# Side-chain replacements in a minibinder against an asymmetrical bis(5'-nucleosyl)-tetraphosphatase

A surface made largely of charged loops poses a chemical problem for a binder. Its acids and lysines are already well solvated, so salt bridges must compete with water, and its few nonpolar groups must be covered without burying an unpaired charge. The target here, bis(5'-nucleosyl)-tetraphosphatase [asymmetrical] from Macrostomum lignano, presented such a surface to an 83-residue, four-helix minibinder. All structures were generated by a model, and all effects on binding were predicted from them rather than measured.

Target sequence: MSPAVAASGIVIYRTVSAGVQYLLLHATIEEGLWTPPKGHVDPGEDLRQCAIRETVEECGLKEGADYRLVPDWVHAVSYVAFGKQKSVTYYLGQMSNPDAPIRLSDEHKDFAWCSIERAKELVKFKESIEVLQSAHQYIADMTAKSR

Starting binder: SREAKRRELPALARAEREMPPEQQEQARRLRQQIAAARQAGDAERFISALEQLAELFSGSPGVARFIRNRAEETRREMAEDQQ

The two are predicted to dock like this:
């Protein structure tokens, strides 16, 4: 099995009075498909560059201005689509301003800021649930260490 | 502003909202078929449903091309051998 075309994205979260919320984008073409922002690596790009670029393209959020990548969390998942091995590598991004506007591209028709439980319901796939749960646990651990 | 945000909706969503209700329902059914085909691992059904959806958007050429590009990408992946 050959390596698949690499993809990457960012689990974007914000913290509001009700708790931690995750950004999910609703795909335009596939009914019921919700994911964090993600996409395929372009020539000359590494996974981190790809994730940052796709986040700007798909939801308008700019690294530094709108969110910061959280250090030391990277989560790769693998799955099969149409008989082909696929992989997506996720980074974790914390919103600086929880109310920063979301500007969607043609690839998505809606977005939602979701609690962990709602996010797990929307993404449905085991691999995506594992990513979100890993990020959620990491945020909880990071918050506990900082007191 | 809220009004400016609504006016920046993706072109596909705007074009679909302007369709007659019957065509909006057809588009919804095709998107469900696309999702079901992906879940079933059925590339031929996936591509066929995408092409039908693109045809429904023939009055919006940019939207139609966006949808067809997805079908072409899948077709290329299926034509390539993997080791």
């Amino acid at each position: 099995m050959s390596p698949a075309v690499a993809a990457s994205g960012i689990v974007i979260y914000r913290t509001v009075s009700a708790g931690v919320q995750y950004l999910l984008l609703h795909a335009t073409i596939e009914e019921g498909l919700w994911t964090p922002p993600k996409g395929h690596v372009d020539p000359g790009e590494d996974l981190r560059q790809c994730a940052i670029r796709e986040t700007v393209e798909e939801c308008g959020l700019k690294e530094g201005a709108d969110y910061r990548l959280v250090p030391d969390w990277v989560h790769a998942v693998s799955y099969v689509a149409f008989g082909k091995q696929k992989s997506v590598t996720y980074y974790l991004g914390q919103m600086s301003n929880p109310d920063a506007p979301i500007r969607l591209s043609d690839e998505h028709k809606d977005f939602a800021w979701c609690s962990i439980e709602r996010a797990k319901e929307l993404v449905k796939f085991k691999e995506s649930i594992e990513v979100l749960q890993s990020a959620h646990q990491y945020i909880a651990d990071m918050t506990a260490k900082s007191r | 502003s809220r009004e400016a945000k609504r006016r920046e909706l993706p072109a596909l969503a705007r074009a679909e909202r302007e369709m007659p209700p019957e065509q909006q329902e057809q588009a919804r059914r095709l998107r469900q078929q696309i999702a079901a085909a992906r879940q079933a691992g059925d590339a031929e059904r996936f591509i066929s449903a995408l092409e039908q959806l693109a045809e429904l958007f023939s009055g919006s050429p940019g939207v139609a091309r966006f949808i067809r590009n997805r079908a072409e990408e899948t077709r290329r992946e299926m034509a390539e051998d993997q080791q």

In the starting model, binder helices 2 and 3 lay against target Ile29, Glu30, Glu31 and Phe82. Helix 4 reached target Phe82, Lys84 and Lys86, and helix 1 approached target Asp106. Each candidate carried two binder replacements and was compared with the current lead, initially the starting design.

## D42I and I67T

D42I with I67T left predicted affinity essentially unchanged. Before and after replacement, binder loop position 42 only grazed target Phe82, and position 67 in helix 4 only grazed target Ile29. Although the pose shifted, these marginal contacts suggested that polarity mattered little at either position. The starting design remained the lead.

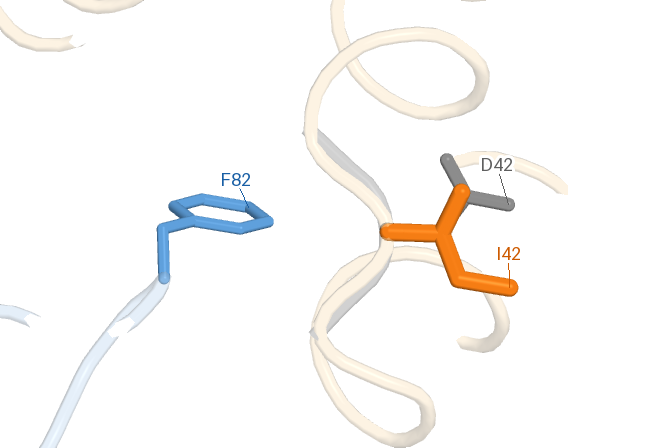
D42I is shown near target Phe82, with the old side chain gray, the new one orange and target residues blue, as in all close-ups. Throughout, dashed lines are the polar contacts of just the one model drawn; the text follows the consensus of the predictions, so the two can differ.

## Q39F and E77D

With Q39F and E77D, predicted affinity increased greatly. Binder Gln39 in helix 2 had made no stable contact, whereas Phe39 packed against target Gly32, Leu33, Lys124 and Phe125, a patch whose nonpolar atoms plausibly suited an aromatic ring. In helix 4, the shorter Asp77 formed a salt bridge with target Lys84 instead of Lys86. The pose shifted, and binder Arg2 and Lys5 gained salt bridges to target Asp42 and Glu107, respectively. Both replacements were carried forward, their individual contributions unresolved.

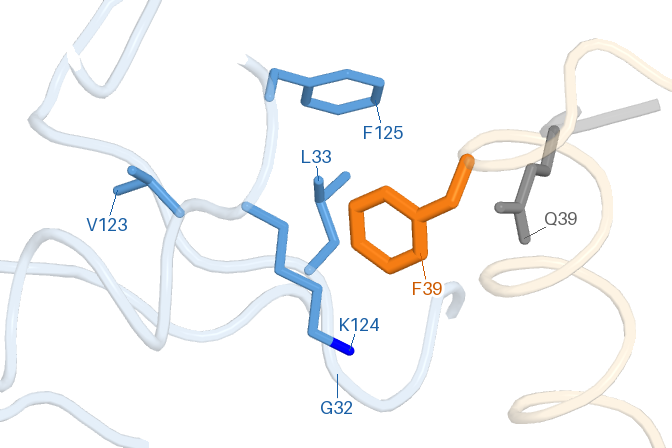
Q39F is shown with target Gly32, Leu33, Val123, Lys124 and Phe125.

## F39E and A54L

The modelled interface deteriorated sharply with F39E and A54L. Binder Glu39 kept none of the ring's packing around target Leu33 and Phe125, while position 54 in helix 3 made no lasting contact as either residue. The pose moved and those helix 1 salt bridges were lost. Exchanging a ring for a carboxylate at a nonpolar patch was the likelier cause. The lead was retained.

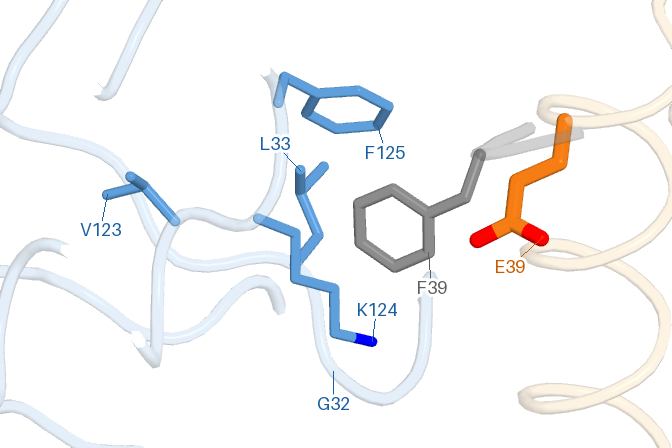
F39E is shown with target Gly32, Leu33, Val123, Lys124 and Phe125.

## R2Y and R31H

R2Y and R31H made the candidate far less likely to bind, by the model. Binder Arg2 in helix 1 had paired with target Asp42 and Glu57, but neutral Tyr2 found no partner. In helix 2, His31 preserved the packing on target Ile29 and the backbone hydrogen bond to target Glu31, and added a hydrogen bond to the Ile29 backbone. That gain apparently could not offset the lost salt bridges and shifted pose, and neither replacement was kept.

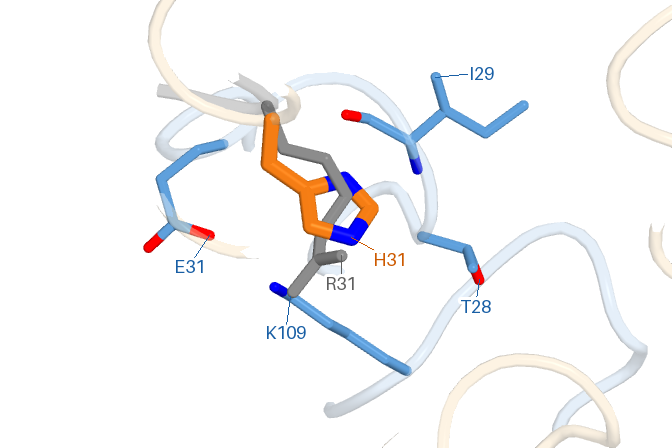
R31H is shown with target Thr28, Ile29, Glu31 and Lys109.

## Q32R and A35G

Predicted affinity was higher with Q32R and A35G, both in helix 2. Binder Arg32 packed on target Glu31 as glutamine had, adding a positive charge near an acidic loop, though without a salt bridge. Gly35 gave up most of alanine's contact with target Glu30. Removing the methyl group may have let the loop settle differently, since binder Ile34 gained packing on target Ile29 and binder Phe46 on target Glu30. This candidate became the current lead.

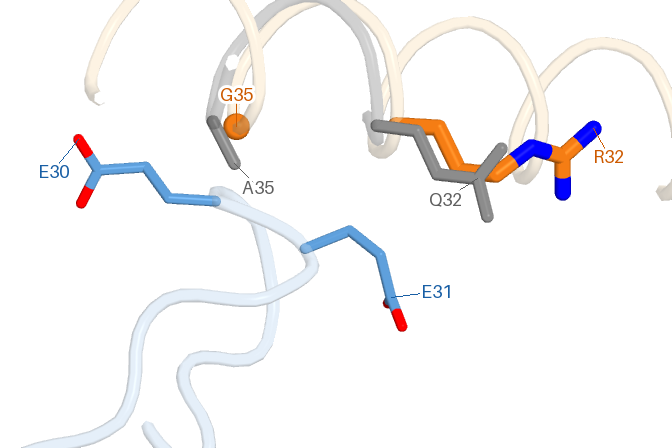
A35G and Q32R are shown with target Glu30 and Glu31.

## Q23Y and R31Q

Q23Y and R31Q decreased predicted affinity. Position 23 in helix 2 stayed out of steady contact. Binder Gln31 kept the backbone hydrogen bond to target Glu31 and removed a like-charge approach to target Lys109, but lost the packing on target Ile29. The pose also shifted, detaching binder Lys5 and Leu9 from their partners, target Asp106 and Glu107. Any relief of repulsion seemed insufficient, and the lead stood.

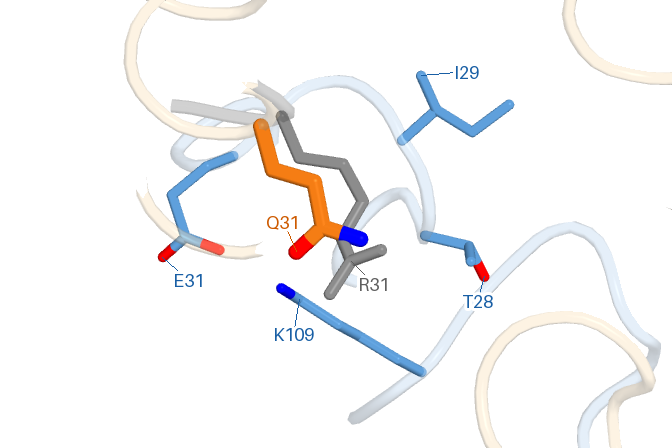
R31Q is shown with target Thr28, Ile29, Glu31 and Lys109.

## F46L and M78L

Combining F46L and M78L lowered predicted affinity substantially. Binder Phe46 in helix 3 had spanned target Glu30 and Phe82, whereas leucine reached only Phe82. In helix 4, branched Leu78 scarcely met the Phe82 ring that flexible methionine had packed against. Both new residues were hydrophobic, so shape and reach probably mattered here. The pair was discarded.

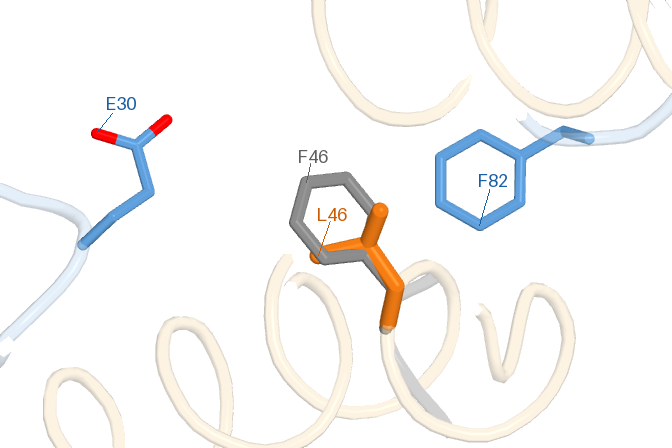
F46L is shown with target Glu30 and Phe82.

## I34T and A43E

The candidate carrying I34T and A43E had much lower predicted affinity. Binder Thr34 in helix 2 still touched target Ile29 and Glu30, and binder Glu43 in helix 3 still touched target Phe82. Each, however, put a polar group where a nonpolar one had packed, which may have carried a desolvation cost. The pose shifted and several helix 1 contacts disappeared. The lead did not change.

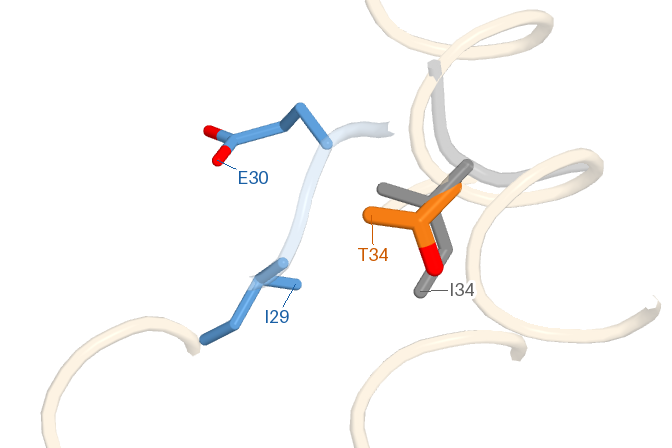
I34T is shown with target Ile29 and Glu30.

## R31Q and E80R

With R31Q and E80R, the modelled interface deteriorated. This time binder Gln31 retained both the Ile29 packing and the backbone hydrogen bond to the target. In helix 4, Arg80 turned a salt bridge with target Lys84 into a like-charge approach, and binder Met78 left target Phe82. Repulsion was a plausible cause, although a cost from Gln31 could not be excluded. Neither replacement was adopted.

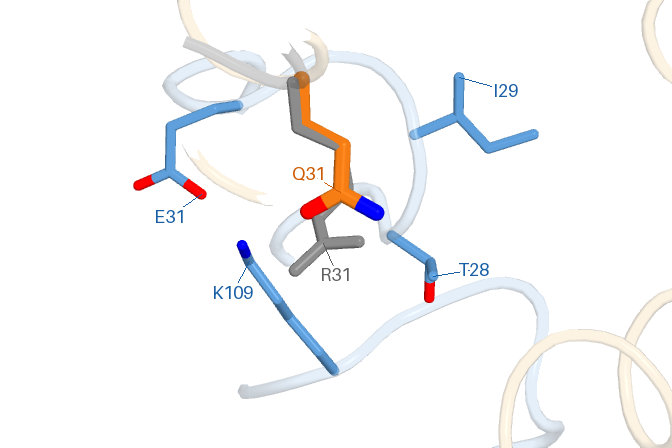
R31Q is shown with target Thr28, Ile29, Glu31 and Lys109.

## I34M and E80Y

I34M with E80Y produced a large decrease in predicted affinity. Binder Met34 contacted target Ile29 and Glu30 as isoleucine had. Tyr80 traded the salt bridge with target Lys84 for packing on target Met1 and Ser2, and binder Met78 again lost target Phe82. A probably mobile chain terminus may have been a poor packing partner, or methionine may have fitted less snugly. The lead was kept.

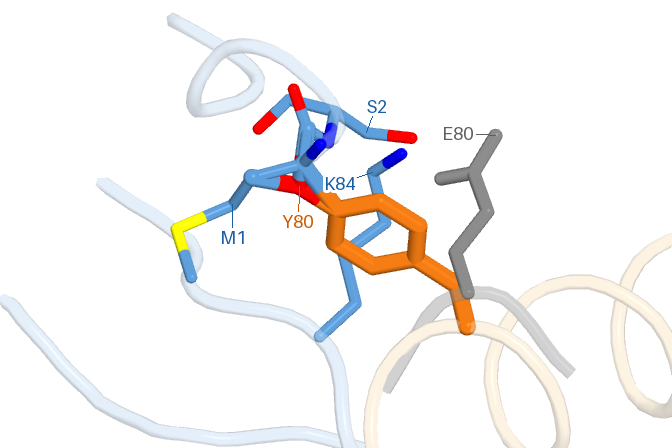
E80Y is shown with target Met1, Ser2 and Lys84.

## P10D and D77Y

By the model, P10D and D77Y made binding much less likely. Binder Asp10 in helix 1 gained a backbone hydrogen bond to target Asp106 but brought two carboxylates together. Tyr77 packed on target Lys84 and Lys86 and made a backbone hydrogen bond to Lys84, at the expense of the salt bridge. The added contacts apparently did not compensate for poorer charge matching, and both replacements were dropped.

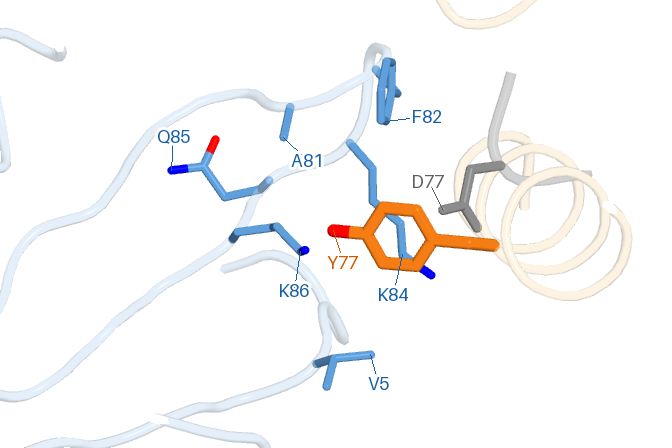
D77Y is shown with target Val5, Ala81, Phe82, Lys84, Gln85 and Lys86.

## K5R and D81S

K5R and D81S had no appreciable effect on predicted affinity. Binder Arg5 in helix 1 reproduced lysine's packing and salt bridge with target Glu107, and Ser81 in helix 4 rested on target Gly83 as aspartate had. Either cation therefore seemed acceptable at position 5, and the acid at 81 seemed dispensable. The current lead stayed in place.

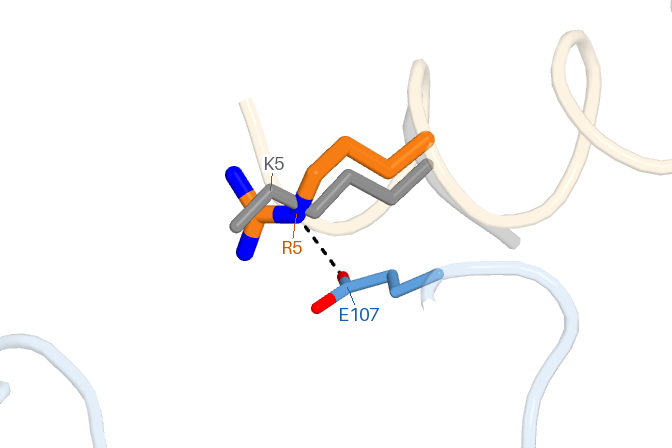
K5R is shown with target Glu107.

## P10K and A37Y

Predicted affinity fell steeply with P10K and A37Y. Binder Lys10 packed on target Asp106, as proline had, without forming a salt bridge, and Tyr37 in helix 2 remained at the fringe of target Phe82. These contacts did not explain the result. An indirect disturbance was possible, because binder Phe46 lost target Glu30 and binder Met78 lost target Phe82. The candidate was set aside.

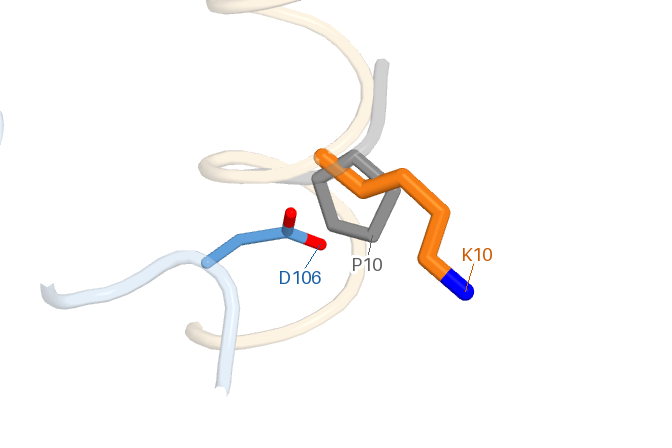
P10K is shown with target Asp106.

## L9V and R76I

L9V and R76I gave lower predicted affinity. Binder Leu9 in helix 1 had packed on target Asp106 and Glu107, while the shorter valine only brushed Asp106. Position 76 in helix 4 had no consistent contact as either residue. Reduced reach may have loosened helix 1, as binder Arg2 also lost its salt bridge to target Asp42. The lead was unchanged.

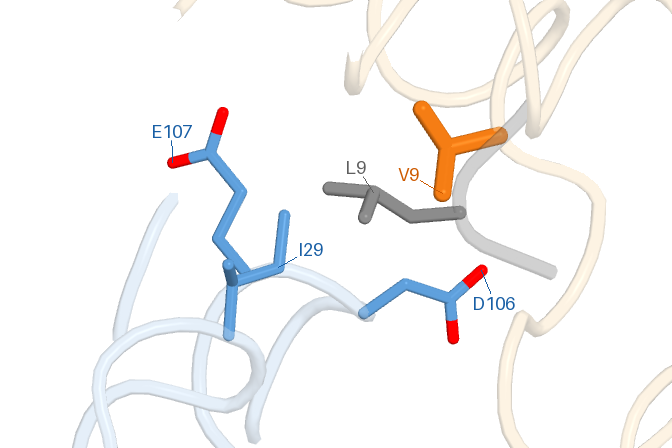
L9V is shown with target Ile29, Asp106 and Glu107.

## T74V and D81A

The modelled interface improved with T74V and D81A, both in helix 4. Binder Val74 kept threonine's contact with target Phe82 but offered a methyl in place of a hydroxyl, which probably suited the ring. Ala81 still lay on target Gly83. The salt bridge between binder Glu80 and target Lys84 disappeared, so it was not essential in this setting. The pair was carried forward as the new lead.

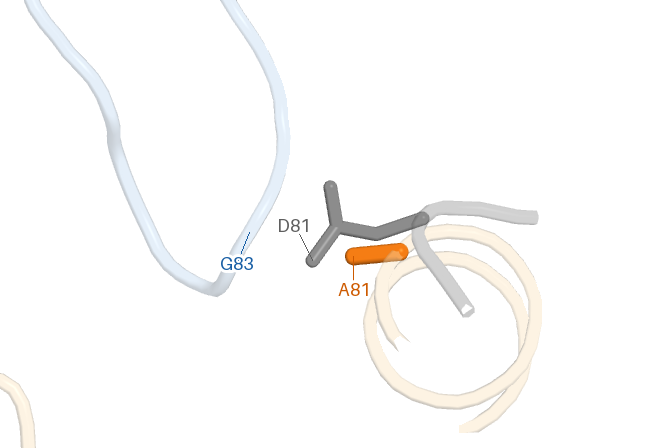
D81A is shown with target Gly83.

## M19E and F39E

M19E and F39E decreased predicted affinity greatly. Binder loop position 19 made no stable contact before or after. Glu39 here formed a salt bridge with target Lys124, but the packing on target Gly32, Leu33 and Phe125 was gone, as were the salt bridges of binder Arg2. An ion pair appeared to be a poor substitute for the ring, and the lead was retained.

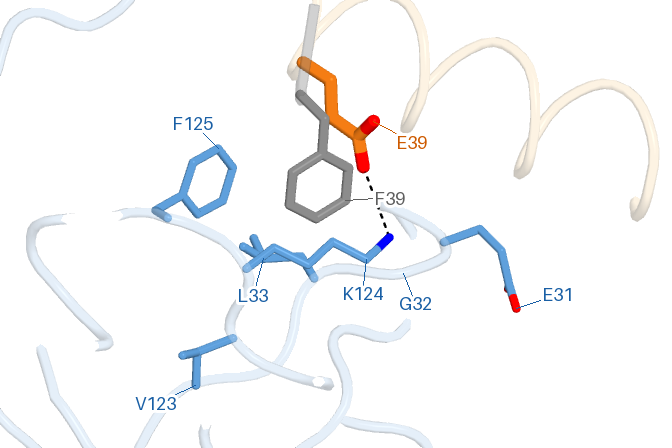
F39E is shown with target Glu31, Gly32, Leu33, Val123, Lys124 and Phe125.

## R2K and L9R

With R2K and L9R, the candidate was less likely to bind, by the model. Despite its charge, binder Lys2 only skimmed target Asp42, losing arginine's salt bridges to it and to target Glu57. Arg9 packed on target Ser105 and Asp106 but left Glu107 and formed no salt bridge. Side-chain geometry thus seemed to matter alongside charge. Neither replacement was kept.

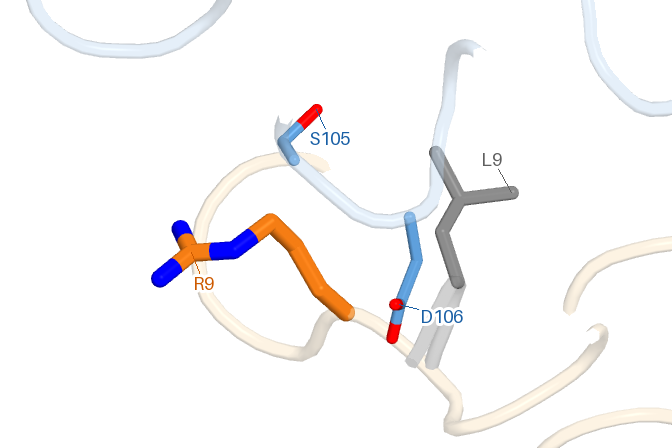
L9R is shown with target Ser105 and Asp106, with the old binder laid onto the new pose.

## The best design and what the target favored

The best design carried Q32R, A35G, Q39F, T74V, E77D and D81A. Its predicted affinity was far higher than that of the start, and its interface was modelled with confidence.

Final binder: SREAKRRELPALARAEREMPPEQQEQARRLRRQIGAARFAGDAERFISALEQLAELFSGSPGVARFIRNRAEEVRRDMAEAQQ

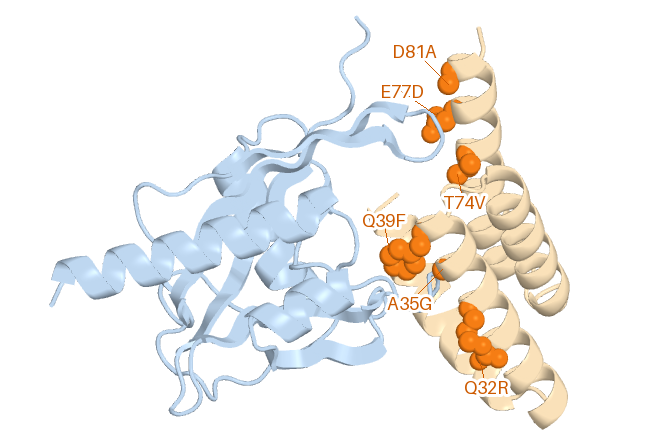
The final complex is shown with the target pale blue, the binder pale orange and the side chains that differ from the start as orange spheres.

Because replacements came in pairs, each preference was an inference. The predictions favored an aromatic ring at binder position 39, against target Leu33, Lys124 and Phe125, and a nonpolar cluster of binder Ala43, Phe46, Val74 and Met78 around target Phe82. Along the target's Ile29 to Glu31 loop, they favored binder Arg31, Arg32, Ile34 and Gly35, with binder Arg38 and Arg70 pairing with Glu30.

At the edges, the predictions favored matched charges: binder Arg2 for target Asp42 and Glu57, lysine or arginine at position 5 for target Glu107, and binder Asp77 for target Lys84. Binder Leu9 and Pro10 supplied packing on target Asp106, and a small residue sufficed at position 81. The models disfavored an acid at 39, polar groups at 34 and 43, leucines at 46 and 78, shorter reach at 9, and like charges facing target Lys84 or Asp106.